# Nanobody substitutions at a loop and its flanking helices in ribonuclease VapC

An aspartate in a surface loop of the bacterial ribonuclease VapC lay at the centre of the site examined here, flanked by hydrophobic residues and by a helix bearing two arginines. All structures and binding effects described for the nanobody variants were computed, and none was measured.

Target sequence: MIAVDTNVLVRVLVDDPGQPAQIKAARTRVRHAKEVFVPQIVQAETVWVLESAYGLNKPAILDVLEHLLHNKAFVLQDDAIFQKALAAYRIGNADFADYLILAECQSADYELVTFDKRLAKAPGVTPIQP

Starting nanobody: QVQLQESGGGLVQPGSSLRLSCAASGFTFDDYFMAWVRQAPGKGPEWVSSIESEGFLIWYATSVKGRFSISRDNPSKTLYLQMNSLRPEDSAVYYCARPIVLAGSGEPYYRGQGTQVTVSS

Predicted starting complex, target first:
């Protein structure tokens, strides 16, 4: 089993006609390894790349996240945290990374405070007023 | 020019099987994800299944998982969908597509003209 960074994972998940050599190399390496470890930071950064670089909307990002969760080729760091974050992201309006933060805080039994009104709608989150 | 031509649809009874084919040309088929999308009358498109370029990673919609099987034959530039245990709710026009992402819901994408599948008693 190997670990992947965000660039490698994106080459596995996205057909980018500008990167044919990197795509081939990344997918060949993942196929040979059969399973790849996805660090939590990479989970969050991948969503940002899919949104900002590839223009994916939320339904498409949700499909990618469900794929990462359920495909045996991907071993997610803290998969229970990922599952909680995904469930909250599906119904909420904040960024996926915010729901990863929230799930971590809930697991550690900490109150999460935020300036983000969208995130403050989630259970266990306390808004800060300036 | 990207060209995708679907075939193999038809009228069948519930519980039957069908195998759809898609002939691809105008691009390096071996380098791309491929997918099946279906659209029933009065509904939006539903992504059914997708397959990465070497067939290692495959995605299925929950509604078809366990009943449908996607495959590809890169030498012949052909995509397949084996549909088993067909139900009336599977009735739709089925399109072969080339999506941007493996999960099958990326945009933009290319698709063919479609092939009709009708499941009725």
């Amino acid at each position: 089993m190997i670990a992947v960074d965000t660039n490698v994972l994106v080459r596995v998940l996205v057909d980018d006609p500008g990167q044919p050599a990197q795509i081939k190399a990344a997918r060949t390496r993942v196929r040979h390894a059969k399973e790849v470890f996805v660090p939590q930071i990479v989970q969050a950064e991948t969503v940002w790349v899919l949104e900002s670089a590839y223009g994916l909307n939320k339904p498409a990002i949700l499909d990618v996240l469900e794929h990462l969760l359920h495909n045996k080729a991907f071993v997610l760091q803290d998969d229970a945290i990922f599952q909680k974050a995904l469930a909250a992201y599906r119904i909420g309006n904040a960024d996926f990374a915010d729901y990863l933060i929230l799930a971590e805080c809930q697991s550690a039994d900490y109150e999460l405070v935020t300036f983000d009104k969208r995130l403050a709608k989630a259970p266990g989150v306390t808004p800060i007023q300036p | 020019q990207v060209q995708l031509q679907e075939s193999g649809g038809g009228l069948v009874q519930p519980g039957s099987s069908l195998r759809l084919s898609c002939a691809a040309s105008g691009f390096t088929f071996d380098d791309y994800f491929m997918a099946w999308v279906r659209q029933a009358p009065g509904k939006g498109p539903e992504w059914v299944s997708s397959i990465e370029s070497e067939g290692f990673l495959i995605w299925y919609a929950t509604s078809v998982k366990g009943r449908f099987s996607i495959s590809r034959d890169n030498p012949s530039k052909t995509l397949y969908l084996q549909m088993n245990s067909l139900r009336p709710e599977d009735s739709a026009v089925y399109y072969c597509a080339r999506p941007i992402v493996l999960a099958g819901s990326g945009e933009p994408y290319y698709r063919g003209q479609g092939t009709q599948v009708t499941v009725s008693s």

Residues were numbered sequentially along each chain, without an antibody numbering scheme. Each trial was compared with the template, meaning the best design up to that point.

In the starting model, Phe33 of the binder's CDR1 rested against target Leu13, Val14, Asp15 and Arg27. Phe56 of CDR2 covered target Val30, Arg31, Lys34 and Ala73. In CDR3, Ile100 and Leu102 formed backbone-to-backbone hydrogen bonds with target Asp15 and Leu13, respectively.

## CDR1 and CDR2 along the arginine-bearing helix

In trial 1, p.Ser53Asp in CDR2 left predicted binding essentially unchanged and was not kept. Serine had only grazed target Arg27, whereas aspartate formed salt bridges with Arg27 and Arg31, and binder Glu52 also paired with Arg31. CDR3, however, lost packing against target His67 and Asp63, which may have offset the favourable charges.

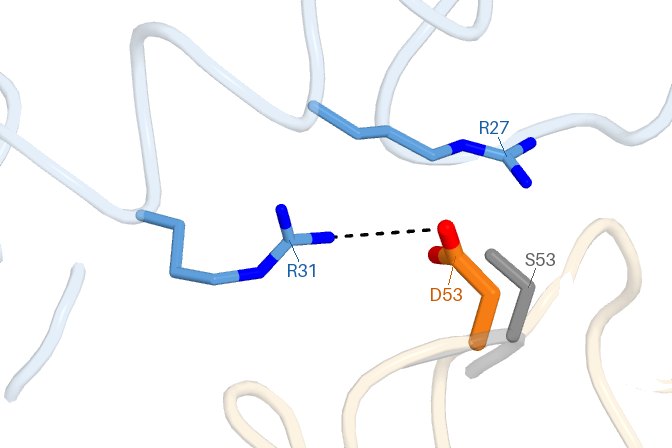
The p.Ser53Asp substitution with target Arg27 and Arg31, showing the old side chain in gray, the new one in orange and target residues in blue. Only one of the repeated predictions is pictured each time, with dashes for its possible hydrogen bonds; some don't hold up in repeat predictions, and the text doesn't count them.

Trial 2, p.Asp31Tyr in CDR1, scored level with the template, which stayed in place. Both side chains made only marginal contact with target Asp15 and Arg27, so the aromatic ring apparently found little surface to bury.

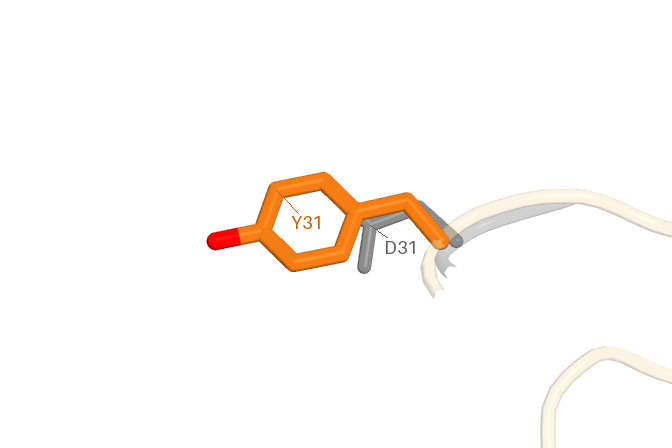
The p.Asp31Tyr substitution, with no target residue near enough to be drawn.

Trial 3 combined p.Tyr32His/p.Ser53Asp and was predicted to improve binding. In CDR1, tyrosine had leaned against target Asp15, while histidine hydrogen-bonded to it, a plausible advantage beside so polar a residue. Binder Asp53 formed a salt bridge with target Arg27. Since p.Ser53Asp alone had been neutral, the gain appeared to need His32, by itself or together with the aspartate. This variant became the template.

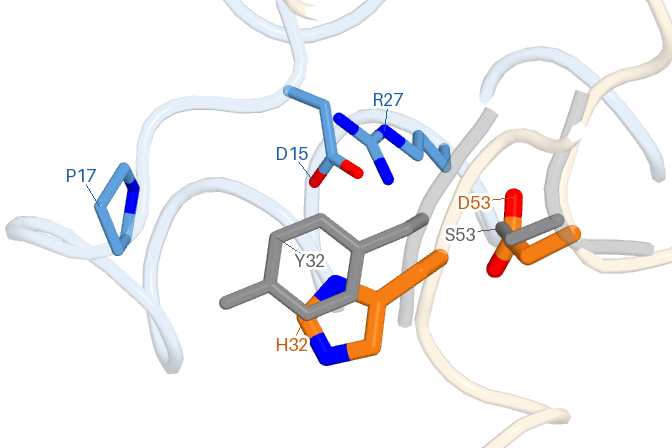
The p.Tyr32His/p.Ser53Asp substitutions with target Asp15, Pro17 and Arg27.

## The central loop and the hydrophobic surfaces beside it

With p.Leu57Phe/p.Ser105Asp in trial 4, predicted binding was reduced. The larger Phe57 in CDR2 settled against target Val12, Val30, Ala73 and Phe74, a patch that leucine had scarcely reached, but neighbouring Phe56 lost contact with Ala73. In CDR3, Asp105 gave up serine's packing on target Ala60 and brought a negative charge near target Asp63. Repulsion was a possible cause, although neither substitution was tested alone.

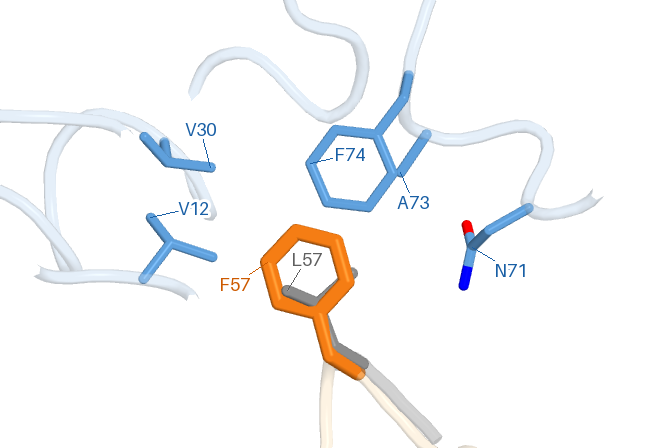
The p.Leu57Phe substitution with target Val12, Val30, Asn71, Ala73 and Phe74.

Trial 5, p.Ile100Asn in CDR3, scored below the template. The backbone hydrogen bond to target Asp15 survived, and binder Asp31 gained a salt bridge with target Lys24, but binder Tyr109 lost its hydrogen bond to the Asp15 backbone. A short, polar amide may have been a poor neighbour for target Val14.

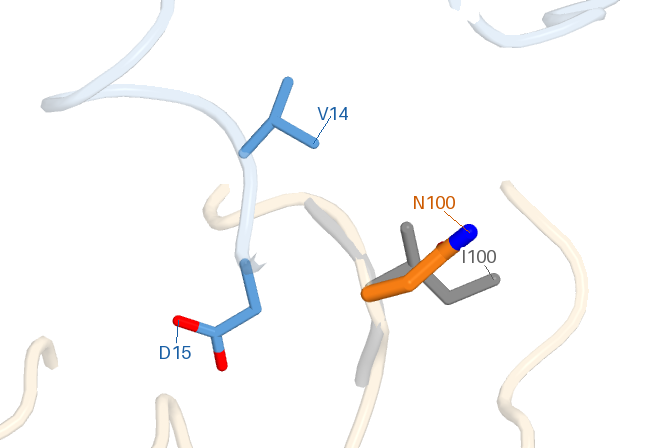
The p.Ile100Asn substitution with target Val14 and Asp15.

At the same position, p.Ile100Arg in trial 6 made no appreciable difference to predicted binding and was not retained. The backbone bond to target Asp15 again persisted. Arginine's long aliphatic stem may have stood in for isoleucine in a way that asparagine could not.

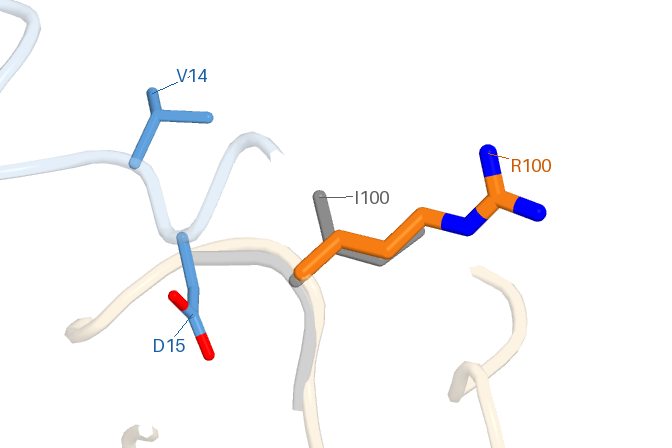
The p.Ile100Arg substitution with target Val14 and Asp15.

In trial 7, p.Phe56His/p.Tyr109Arg was predicted to impair binding. The template's Phe56 had touched target Arg31, Lys34 and Ala73, but the smaller, more polar histidine kept only Arg31. In CDR3, Arg109 made no stable contact, whereas tyrosine had bonded to the target's Asp15 backbone and lain against Pro17. The loss of either ring could have been responsible, and a new salt bridge from binder Glu54 to target Arg31 did not compensate.

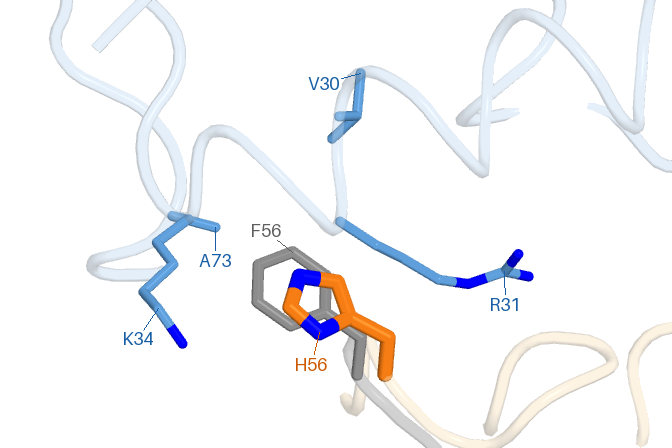
The p.Phe56His substitution with target Val30, Arg31, Lys34 and Ala73.

The pair in trial 8, p.His32Tyr/p.Val101Phe, scored below the template. In CDR3, Phe101 extended valine's contact with target Leu56 to Val14 and Tyr54. The restored Tyr32, however, lacked histidine's hydrogen bond to target Asp15, and binder Tyr109 lost its bond to the same residue. These polar losses may have outweighed the added packing.

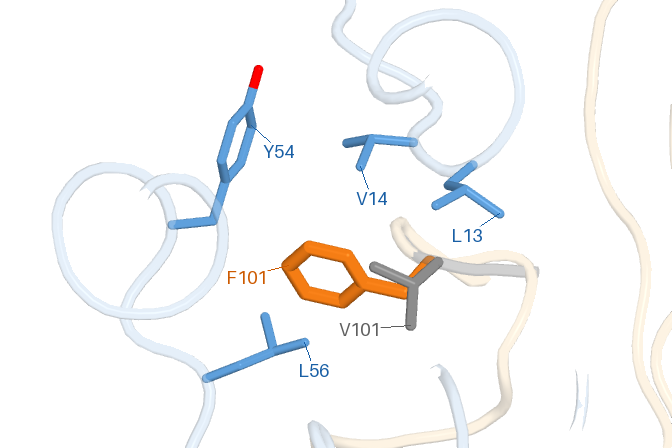
The p.Val101Phe substitution with target Leu13, Val14, Tyr54 and Leu56.

Trial 9 introduced p.Asp53Trp/p.Gly104Gln, and predicted binding was greatly reduced. In the template, Asp53 had paired with target Arg27, and Gly104 of CDR3 had sat just within reach of target Asp63. The variant could not be placed reliably on the target, so its contacts offered no explanation.

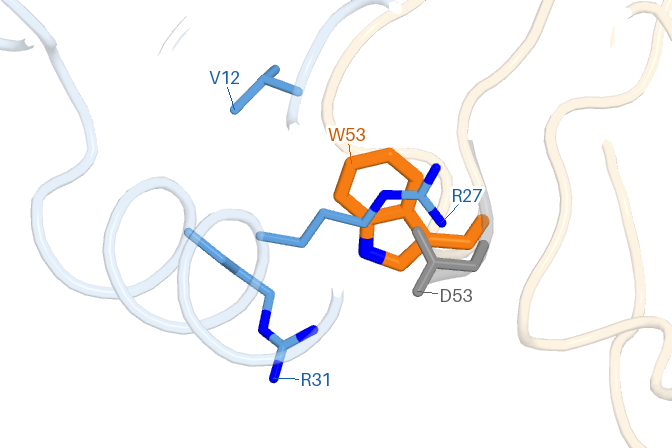
The p.Asp53Trp substitution with target Val12, Arg27 and Arg31.

Trial 10 tested p.Val101Phe alone, and predicted binding was about unchanged. The ring again reached beyond target Leu56 to Val14 and Tyr54, without evident benefit, and valine was retained. By comparison, the reduction in trial 8 pointed to the removal of binder His32.

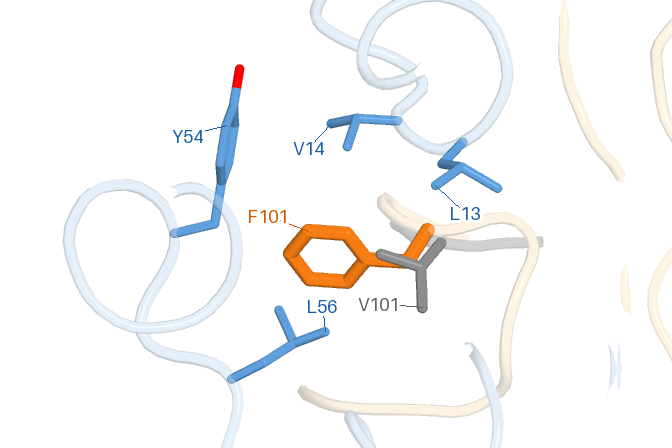
The single p.Val101Phe substitution with target Leu13, Val14, Tyr54 and Leu56.

In trial 11, p.Ile100Leu scored above the template and was carried forward. Leucine preserved the backbone bond to target Asp15 and added packing against target Val14 and Tyr54. Its branch point lies one carbon farther from the backbone than that of isoleucine, which probably let it fit this hydrophobic surface more closely.

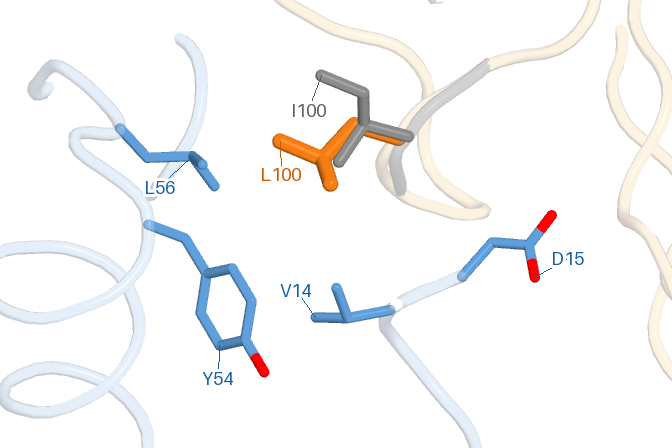
The p.Ile100Leu substitution with target Val14, Asp15, Tyr54 and Leu56.

## The C-terminal part of CDR3

Trial 12, p.Pro108Ile, was predicted to improve binding and supplied the next template. Neither residue contacted the target consistently, but binder Ser105 gained a backbone hydrogen bond with target Asp63. The effect was presumably indirect, with the removal of proline's ring constraint allowing CDR3 to settle differently.

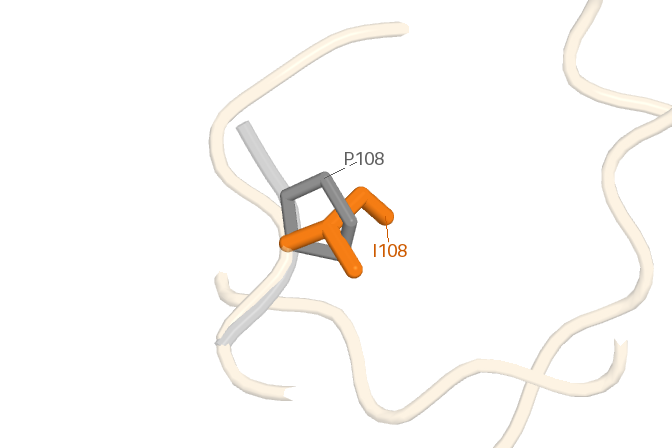
The p.Pro108Ile substitution, with no target residue close enough to be shown.

In trial 13, p.Gly104Tyr scored far below the template. Like glycine, tyrosine only skimmed target Asp63. Although binder Val101 gained contact with target Val14, Ser105 lost its backbone bond with target Asp63, and Tyr109 lost its hold on target Asp15 and Pro17. These scattered losses suggested that the loop's shape depended on glycine's small size or backbone freedom.

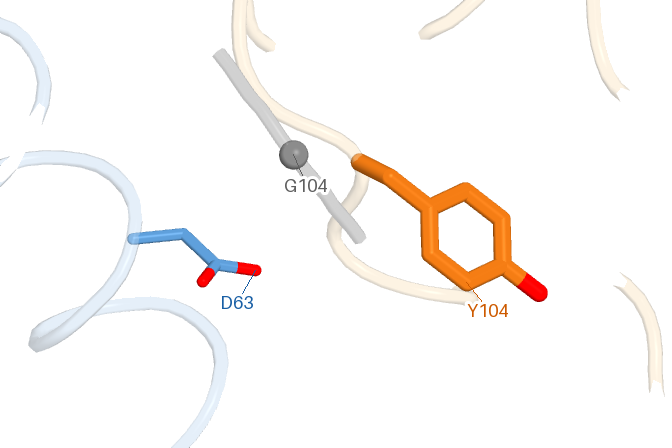
The p.Gly104Tyr substitution with target Asp63.

## The surroundings of target Arg27 and Asp15

Trial 14, p.Phe33Gln/p.Ile58Gln, was predicted to impair binding severely. Gln33 kept the backbone bond and packing with target Asp15 and hydrogen-bonded to Arg27, but it lacked the ring's packing against Leu13, Val14 and Arg27. In CDR2, where isoleucine had made little contact, Gln58 formed a backbone hydrogen bond with target Asn71. Binder Trp47 and Trp59 gained packing while His32 and Phe56 lost some, suggesting a shifted interface. Loss of the central ring was a plausible cause, but the two substitutions were not separated.

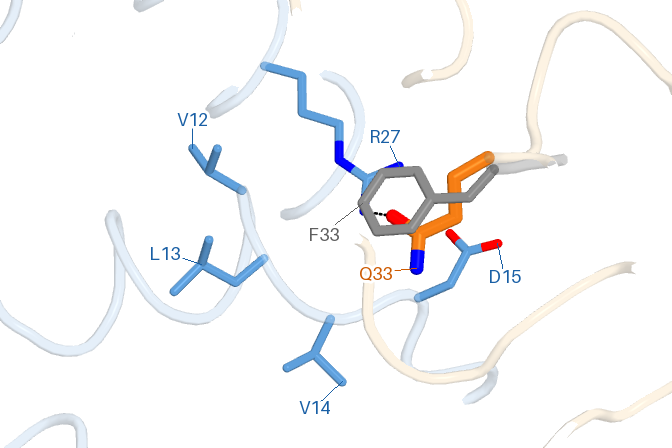
The p.Phe33Gln substitution with target Val12, Leu13, Val14, Asp15 and Arg27.

With p.Glu52Tyr in trial 15, predicted binding was reduced. This CDR2 glutamate had only brushed target Arg27 and Arg31. Tyrosine lay against Arg27, as did binder Leu57, but Asp53 lost its salt bridge to that arginine and binder Glu54 lost its packing on Arg31. The new packing seemed a poor exchange for the charge pair.

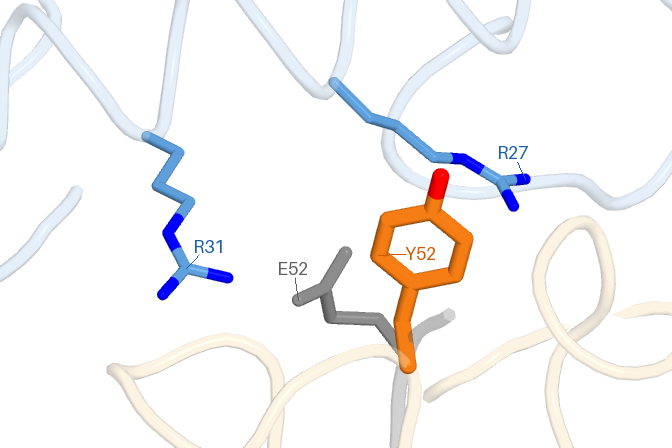
The p.Glu52Tyr substitution with target Arg27 and Arg31.

Trial 16 placed p.Pro99Arg/p.Gly104His in CDR3 and scored far below the template. The original residues had made only glancing contact with target Asp15 and Asp63, respectively, and the variant yielded no dependable binding geometry. The result fitted a need for glycine at position 104, though Arg99 could also have contributed.

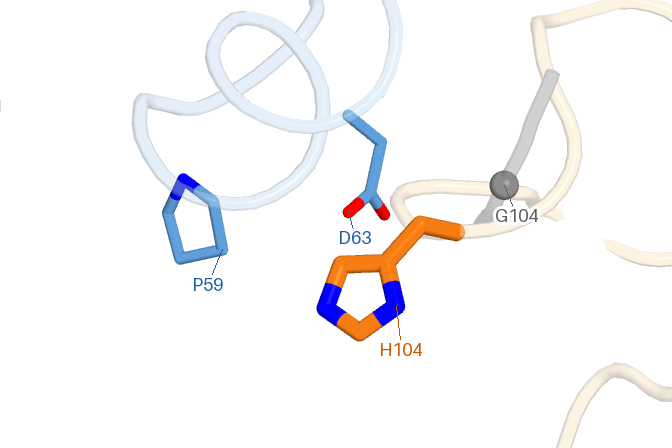
The p.Gly104His substitution, laid onto the earlier design's pose, with target Pro59 and Asp63.

In trial 17, p.Glu52Leu sharply reduced predicted binding. Like tyrosine, leucine pressed against target Arg27 while the salt bridge from binder Asp53 disappeared. CDR3 packing was also rearranged, and Ser105 lost its backbone bond with target Asp63. Both substitutions at position 52 suggested that glutamate, despite little direct contact, maintained an acidic environment suited to the target's arginines.

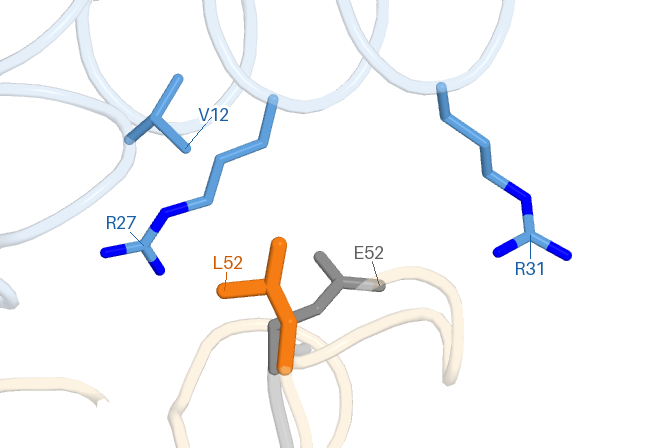
The p.Glu52Leu substitution with target Val12, Arg27 and Arg31.

Trial 18, p.Asp53Trp alone, was predicted to impair binding. Tryptophan replaced the salt bridge with packing against target Val12 and Arg27. Binder Tyr109 lost contact with target Pro17, and new polar contacts from binder Asp31 and Glu54 did not make up the difference. Because serine and aspartate had scored alike in trial 1, bulk may have mattered as much as the lost charge. The reduction was milder than in trial 9, which implicated p.Gly104Gln there, although the templates differed.

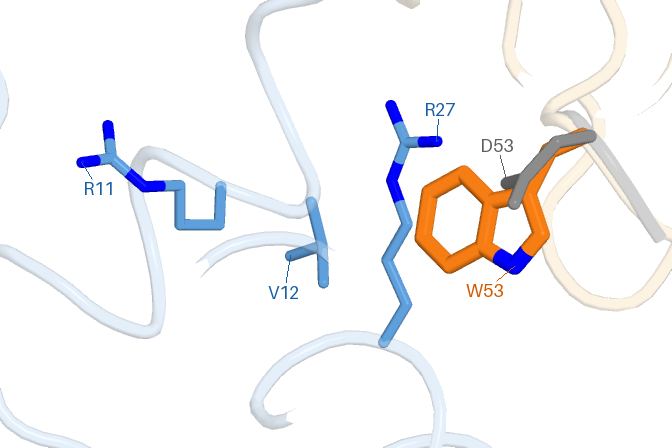
The p.Asp53Trp substitution with target Arg11, Val12 and Arg27.

## The interface as a whole

The best design was that of trial 12, carrying p.Tyr32His/p.Ser53Asp/p.Ile100Leu/p.Pro108Ile. It scored far above the starting nanobody, and its interface was predicted with confidence.

Final nanobody: QVQLQESGGGLVQPGSSLRLSCAASGFTFDDHFMAWVRQAPGKGPEWVSSIEDEGFLIWYATSVKGRFSISRDNPSKTLYLQMNSLRPEDSAVYYCARPLVLAGSGEIYYRGQGTQVTVSS

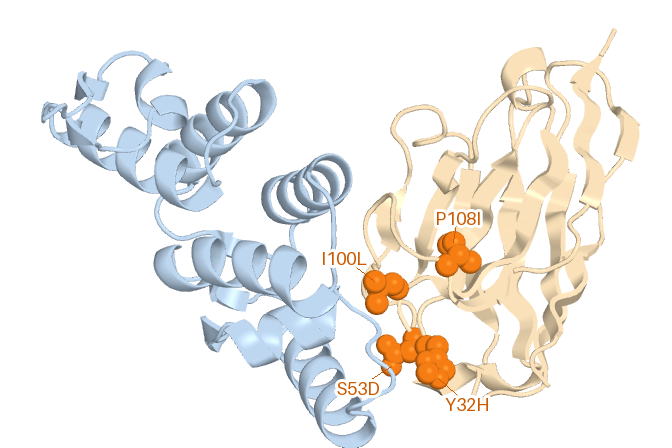
The whole final complex, with the target in pale blue, the binder in pale orange and side chains that differ from the start as orange spheres.

The predictions favoured a binder that gripped the target's Leu13 to Asp15 loop through backbone hydrogen bonds from positions 33, 100 and 102. Around these, they favoured histidine at 32 to bond with target Asp15 and leucine at 100 to fit against target Val14 and Tyr54. The binder's aromatic Phe33, Phe56 and Tyr109 carried much of the remaining packing, although each was replaced only alongside another substitution. Acidic residues at binder positions 52 and 53 suited the target's arginines, and CDR3 fared best with glycine at 104 and isoleucine in place of proline at 108.

The predictions disfavoured bulky or hydrophobic residues at binder positions 52 and 53, a short polar residue at 100, and large side chains at 104. Aromatic rings at 31 or 101 brought no predicted gain, and extra packing did not help where existing hydrogen bonds or salt bridges were lost along with it.